Biochemist: The starting design is a 94-residue minibinder: MKSREELSRILQLLAQWLKKNGFEVVVAVVVSRENFPGGIIIVRSKRSNEDLSEELAEELQRFLRKHGGKLYKDGNNYYVAFSADSSLREIASR

Its target is a Fis family transcriptional regulator from Caballeronia: MLPIPRLKSMMQPIAPKIASEIALNYHLTLEILRTGLGDEYHLGSMAQVTYTAMLVSQTSDASGRAGLFREAKETILRCRRAGLETGVWIADERAYALLGEILTVFDQQLATVALEEFKVANESLKRIFSATEVDPKGSGVCLRPPALSK

A model of the two together, with the target as the first chain:
């Protein structure tokens, strides 16, 4: 029987303990937004995970969740406009529920999707956000994932 | 779903403990129930950052480090997140 090659570890999901920490951090971020204690950074984190989950779904999960991702993006933009206008960065009941569904999808992806698929999604995410970086809003805030600076 | 019920009970006990020790409980929820079950508590200190709340935060941080959780502090707001797998079994056995 042949030994397991180094490449097999890259075809496996993220280690469960690390995946759990990542998942809990995003869930904590959403709870912070629900309470209104958050800011542009927390909303930006929700945008990042929403796009990551969307891209991973396109490459690994053909479930047809386009409507969910579209609604989540629209909700994030609405929350961003309100935050910029009022200084209050809050996810209302509907936004909380919708982003909670996104995090449920992402939790499943963290548990089952190979690490390499997340790397592929991150490369695609860089191109998407670079192409939209000239957003007419011009603020340069939060909806630009920091990890894309590579 | 026994770990989810145990997690909820432990979360309630931890929230009550924090409440008795001078914190206002803003959030206490169970999350990631199917894949990465865990607990989130957000509390706000009713006292200054330099008093009993700091000592209690250190005690909570020791407990969470031992049981696979994390504590974050931002002003008077404390954010607690912990995992159900290892942490739940340790917490529930106490």
């Amino acid at each position: 029987m042949l030994p397991i090659p180094r490449l097999k570890s890259m075809m496996q999901p993220i280690a469960p303990k690390i995946a759990s920490e990542i998942a809990l951090n995003y869930h904590l971020t959403l709870e912070i937004l629900r309470t209104g204690l958050g800011d542009e950074y927390h909303l930006g984190s929700m945008a990042q995970v929403t796009y990551t989950a969307m891209l991973v779904s396109q490459t690994s999960d053909a479930s047809g969740r386009a409507g969910l991702f579209r609604e989540a993006k629209e909700t994030i933009l609405r929350c961003r406009r309100a935050g910029l206008e009022t200084g209050v960065w809050i996810a209302d009941e509907r936004a909380y529920a919708l982003l909670g569904e996104i995090l449920t999808v992402f939790d499943q992806q963290l548990a089952t999707v190979a690490l390499e698929e997340f790397k592929v999604a991150n490369e695609s995410l860089k191109r998407i956000f670079s192409a939209t970086e000239v957003d007419p809003k011009g603020s340069g805030v939060c909806l630009r994932p920091p990890a894309l600076s590579k | 779903m026994k770990s989810r019920e145990e997690l909820s009970r432990i979360l309630q006990l931890l929230a009550q403990w924090l409440k008795k020790n001078g914190f206002e409980v803003v959030v206490a929820v169970v999350v990631s129930r199917e894949n990465f079950p865990g607990g989130i508590i957000i509390v706000r200190s009713k006292r200054s950052n330099e008093d009993l709340s700091e000592e209690l935060a250190e005690e909570l941080q020791r407990f969470l480090r031992k049981h696979g959780g994390k504590l974050y502090k931002d002003g008077n707001n404390y954010y607690v997140a912990f995992s159900a797998d290892s942490s739940l079994r340790e917490i529930a056995s106490r």

How do they sit together?

Structural biologist: All structures and binding effects here are model predictions, so experiments might show something different. The binder lays its strands across the target's helices. Its Ile40, Ile42 and Tyr79 gather around target Leu28, while Phe36, on a binder loop, nestles among target Ala19, Ser20, Ala23, Asp107, Leu110 and Ala111.

Biochemist: Call the best design so far the parent. Take V29Y with F82H. Binder Val29, on strand 1, rests against target Glu31, and binder Phe82, on strand 4, grazes target Leu24. Should this mutant bind worse than the parent?

Structural biologist: Yes, it is predicted to bind far worse. No reliable pose emerges, so the contacts cannot say why.

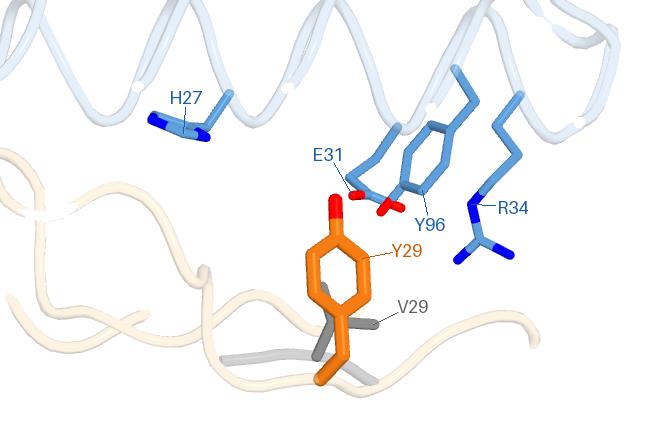
V29Y laid onto the parent's pose, with the old side chain gray, the new one orange, and target His27, Glu31, Arg34 and Tyr96 blue. These views use one predicted model apiece and draw its polar contacts as dashes; the text counts only contacts that most of the models share.

Biochemist: What happens to binding with V25I and Y72E?

Structural biologist: Binder Val25, on strand 1, has no lasting target contact, while Tyr72, on strand 3, hydrogen-bonds to target Asn25 and leans on target Leu28. Binding likely drops sharply, and the binder's placement becomes uncertain. A charge beside that hydrophobic leucine may be costly.

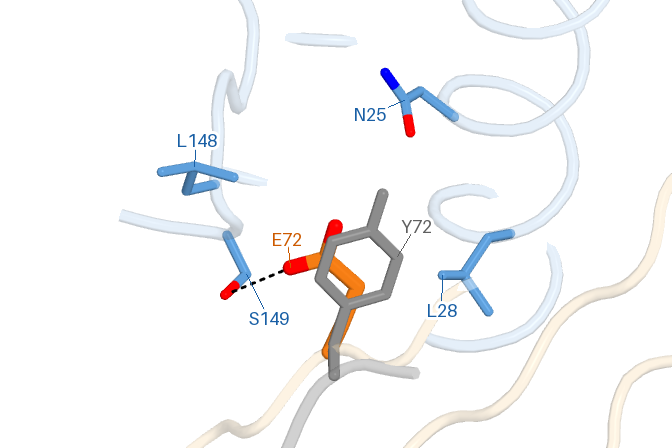
Y72E with target Asn25, Leu28, Leu148 and Ser149.

Biochemist: Y72Q replaces the same tyrosine, alongside V80I on strand 4, where the valine makes no steady contact. Would I regret ordering it?

Structural biologist: No, predicted binding improves, and both mutations enter the parent. Binder Gln72 loses the hydrogen bond and only brushes target Leu28, while binder Ile80 gains no lasting contact. The tyrosine looks dispensable, but these contacts don't explain the gain.

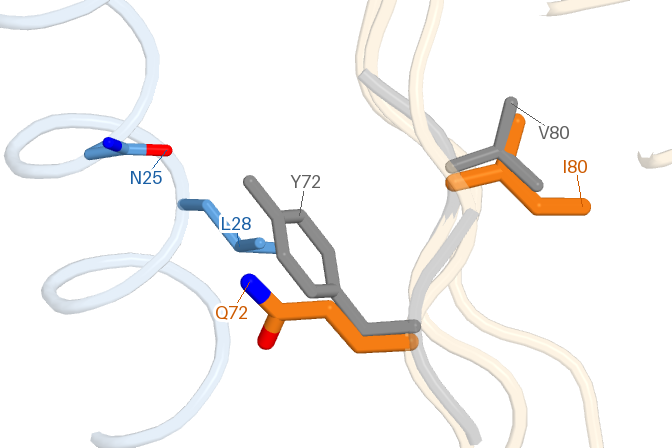
Y72Q and V80I with target Asn25 and Leu28.

Biochemist: Binder Ile42, on strand 2, touches target Leu28, Glu31 and Ile32, and binder Lys70, on strand 3, hydrogen-bonds to target Asn25. Should I42T with K70R weaken binding?

Structural biologist: Yes, a large loss is predicted, with no dependable pose. Small, polar threonine may cover that hydrophobic patch poorly, though the arginine could contribute.

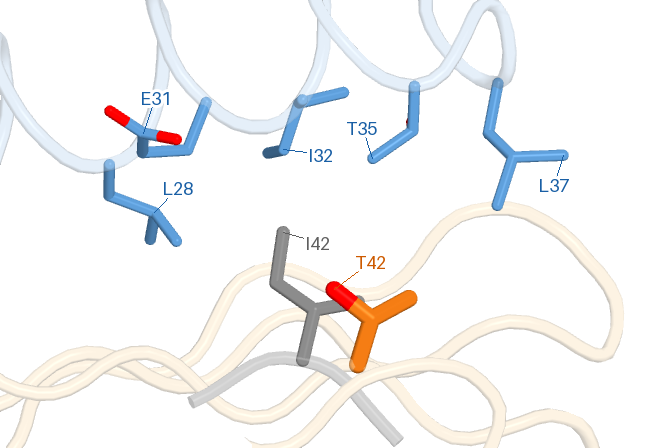
I42T with target Leu28, Glu31, Ile32, Thr35 and Leu37.

Biochemist: F36Q and F82Y change the binder's nestled loop phenylalanine and the one grazing target Leu24. Where does binding go?

Structural biologist: Likely far down. The binder shifts, its Gln36 only skims target Ser20, and its Asn35 leaves target Asp107. Binder Tyr82 still grazes target Leu24, so losing the loop ring's packing seems the likelier cause.

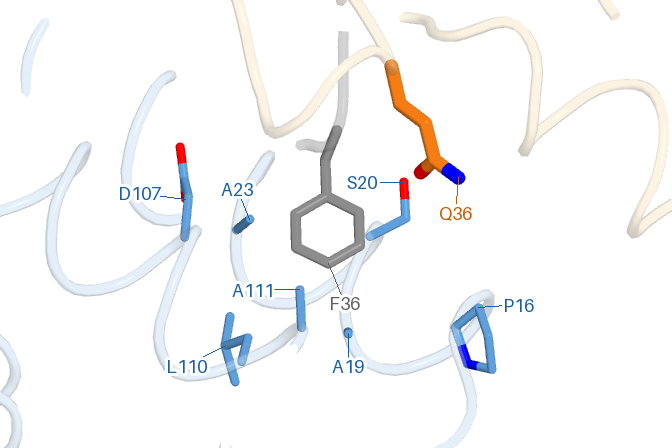
F36Q with target Pro16, Ala19, Ser20, Ala23, Asp107, Leu110 and Ala111.

Biochemist: On binder strand 4, Asn77 meets target Leu37, and Tyr79 covers target Leu28 and Ile32. Is N77R with Y79I an order I'd regret?

Structural biologist: Probably; computed binding is much weaker, and the pose is unresolved. Isoleucine may lack the ring's reach across those hydrophobic residues, but neither mutation appears alone.

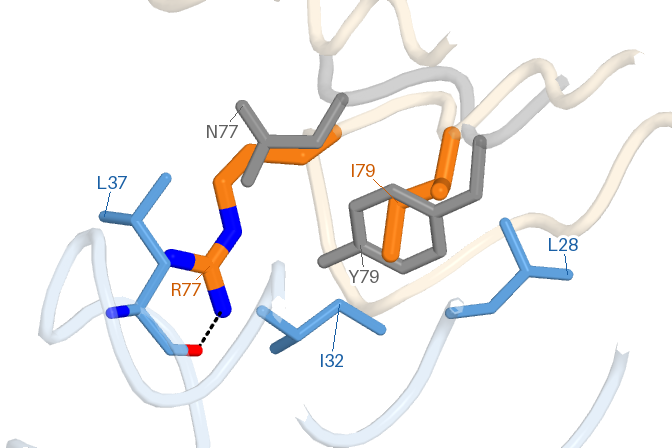
Y79I and N77R with target Leu28, Ile32 and Leu37.

Biochemist: On binder strand 2, Gly38 has no steady contact, while Ile40 lies against target His27, Leu28 and Glu31. Should G38A with I40R fall below the parent?

Structural biologist: Yes, far below in predicted binding, without a trustworthy placement. Burying arginine could cost more than pairing with target Glu31 repays, or the binder's backbone may need glycine.

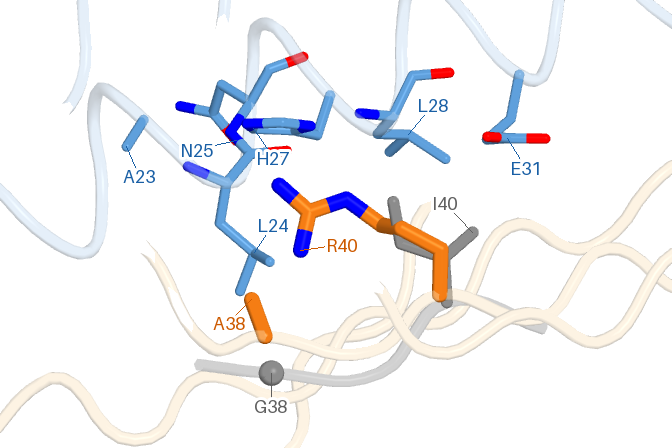
I40R and G38A laid onto the parent's pose, with target Ala23, Leu24, Asn25, His27, Leu28 and Glu31.

Biochemist: F36L and I42A shrink the binder's loop ring near target Ala23 and its isoleucine on target Leu28, Glu31 and Ile32. How does binding respond?

Structural biologist: It likely falls steeply, and no clear pose forms. Both replacements are nonpolar, suggesting that size or shape matters at one site or both.

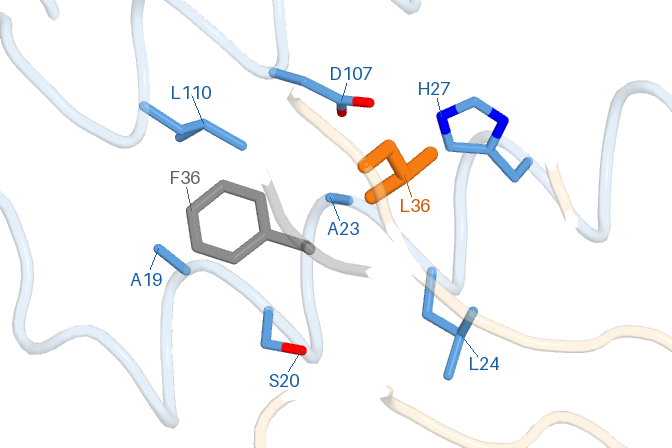
F36L laid onto the parent's pose, with target Ala19, Ser20, Ala23, Leu24, His27, Asp107 and Leu110.

Biochemist: V29R and I40F replace two binder residues that touch target Glu31. Would I regret that pair?

Structural biologist: Not really; predicted binding is about the same, so the parent stays. Binder Arg29 forms a salt bridge with target Glu31 and a hydrogen bond to target Tyr96, but approaches the target's like-charged Arg34. Binder Phe40 keeps the isoleucine's contacts and adds target Leu24.

The pose also shifts. Binder Arg33 gains polar contacts with target His27, Glu31 and Tyr96, while binder Val31 leaves target His27 and binder Phe36 leaves target Ala19 and Ser20. Gains and losses may cancel.

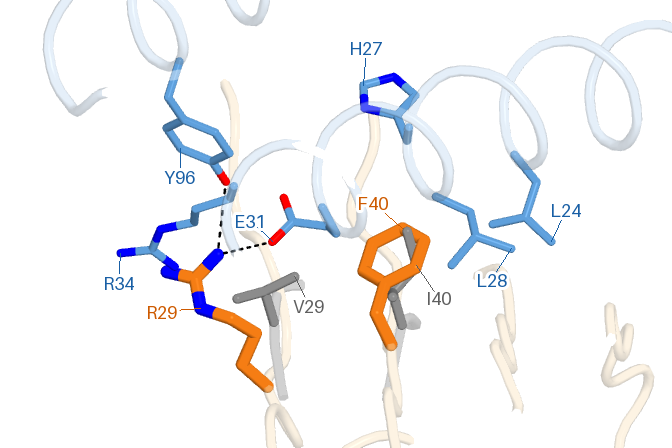
I40F and V29R with target Leu24, His27, Leu28, Glu31, Arg34 and Tyr96.

Biochemist: V29I and K70F alter the valine on target Glu31 and the lysine bonded to target Asn25. Should I expect weaker binding?

Structural biologist: Yes, much weaker in the prediction. Binder Ile29 keeps its contact, and binder Phe70 lies on target Leu24, Asn25 and Leu28. But the binder moves, pulling its Val26 off target Thr35 and its Asn77 off target Leu37. New packing may come at the expense of the overall fit.

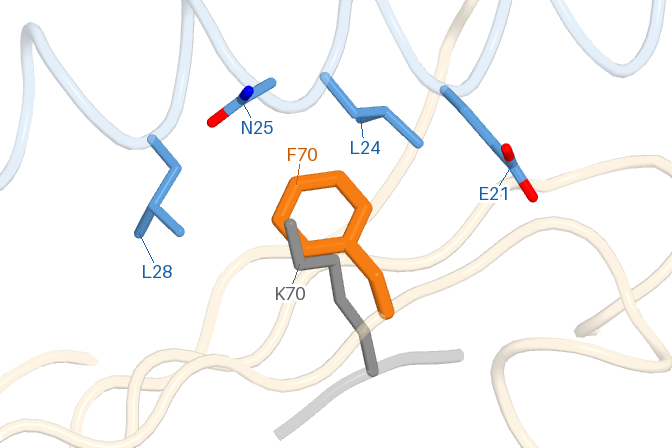
K70F with target Glu21, Leu24, Asn25 and Leu28.

Biochemist: What do F36Y and I42L do to binding? They change the ring near target Ala23 and the isoleucine on target Leu28, Glu31 and Ile32.

Structural biologist: It likely drops a long way, leaving the pose uncertain. The added hydroxyl may suit the largely nonpolar pocket poorly, or leucine's different branching may spoil the strand's fit.

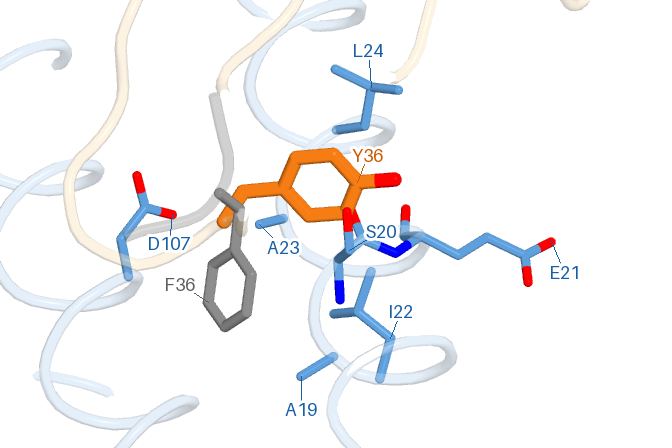
F36Y laid onto the parent's pose, with target Ala19, Ser20, Glu21, Ile22, Ala23, Leu24 and Asp107.

Biochemist: Binder Val27, on strand 1, touches target Glu31, while Ser45, on strand 2, has no regular target partner. Would I be sorry to order V27Y with S45L?

Structural biologist: Probably; modelled binding is far worse. Binder Tyr27 meets target Thr35, and binder Leu45 still has no partner. In a shifted pose, binder Arg33 and Asn35 gain hydrogen bonds, but binder Val26, Val29 and Val31 lose target Thr35, Glu31 and His27, respectively. The bulky ring may pry strand 1 away.

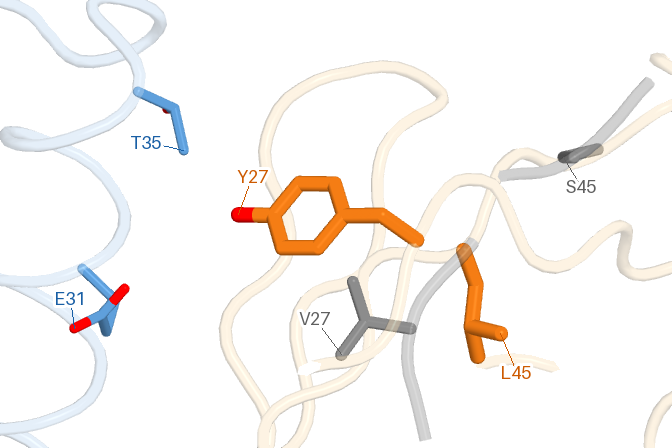
V27Y and S45L, with the parent laid onto the mutant's pose, beside target Glu31 and Thr35.

Biochemist: V29F and F82N replace the valine against target Glu31 and the ring grazing target Leu24. What happens to binding?

Structural biologist: It likely declines greatly, with no credible pose. As with V29Y and F82H, a ring arrives at binder position 29 while Phe82 goes, so crowding at the interface and a disturbed binder fold are both plausible.

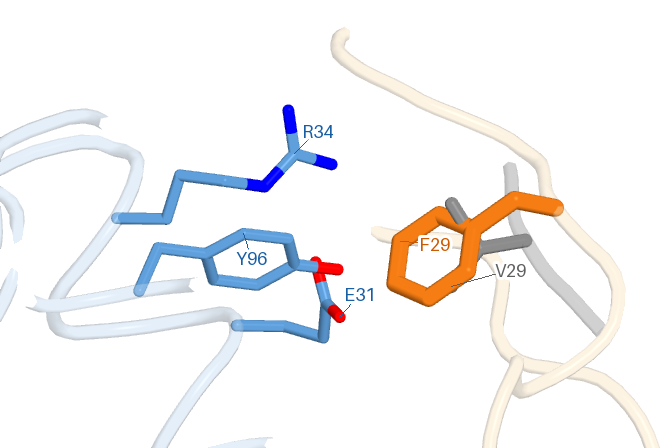
V29F laid onto the parent's pose, with target Glu31, Arg34 and Tyr96.

Biochemist: Binder Val26, on strand 1, contacts target Thr35, and Ala81, on strand 4, contacts target Leu24. Would I regret V26I with A81G?

Structural biologist: No, binding is expected to improve, and this mutant becomes the parent. Binder Ile26 stays on target Thr35, binder Gly81 scarcely reaches target Leu24, and binder Lys70 gains a salt bridge with target Glu21. Isoleucine may fill its space better, or glycine may let the sheet settle; neither can be credited alone.

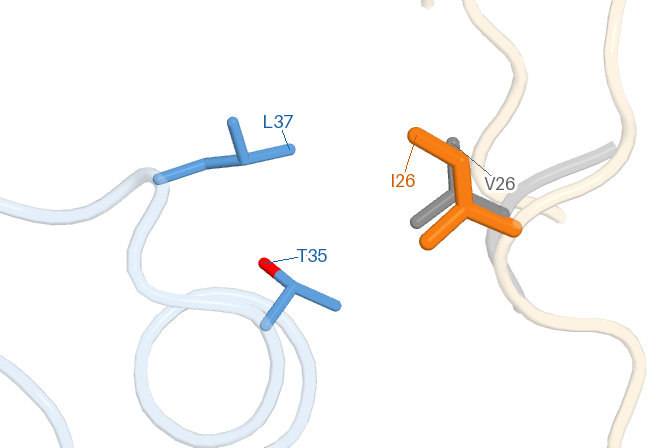
V26I with target Thr35 and Leu37.

Biochemist: Asn35, in the binder's loop, touches target Asp107, Gln108 and Ala111, and Arg44, on strand 2, just brushes target Leu37. Should N35Y with R44W bind worse than this parent?

Structural biologist: Yes, far worse by prediction. Either large ring might be hard to accommodate, but without a reliable pose that is a guess.

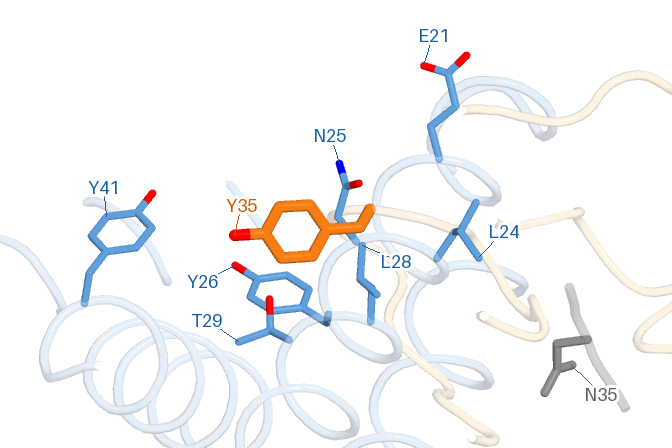
N35Y laid onto the parent's pose, with target Glu21, Leu24, Asn25, Tyr26, Leu28, Thr29 and Tyr41.

Biochemist: Which design comes out best?

Structural biologist: The one carrying V26I, Y72Q, V80I and A81G, which has a confidently modelled interface and is predicted to bind better than the start: MKSREELSRILQLLAQWLKKNGFEVIVAVVVSRENFPGGIIIVRSKRSNEDLSEELAEELQRFLRKHGGKLQKDGNNYYIGFSADSSLREIASR

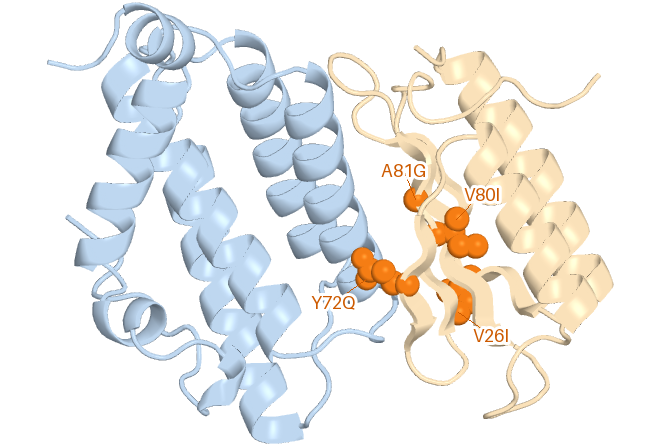
The whole final complex, with the target pale blue, the binder pale orange, and side chains that differ from the start as orange spheres.

Biochemist: So what does this target want from a binder?

Structural biologist: The predictions favor a hydrophobic face, with binder Ile40, Ile42 and Tyr79 over target Leu24, Leu28 and Ile32, plus a loop phenylalanine at binder position 36 among target Ala19, Ala23, Leu110 and Ala111. They favor compact, branched side chains at binder positions 26, 27, 29 and 31, along target Thr35, Glu31 and His27. Around these, the best binder keeps Asn35, Asn77 and Lys70, the last paired with target Glu21, and has neutral Gln72 and tiny Gly81.

They lean against replacing binder Phe36 or Ile42 even conservatively, putting charge at 40 or 72, and adding rings at 27, 29, 35 or 70, although Arg29 with Phe40 is tolerated. Because every mutation comes paired with another, each single-position preference remains an inference.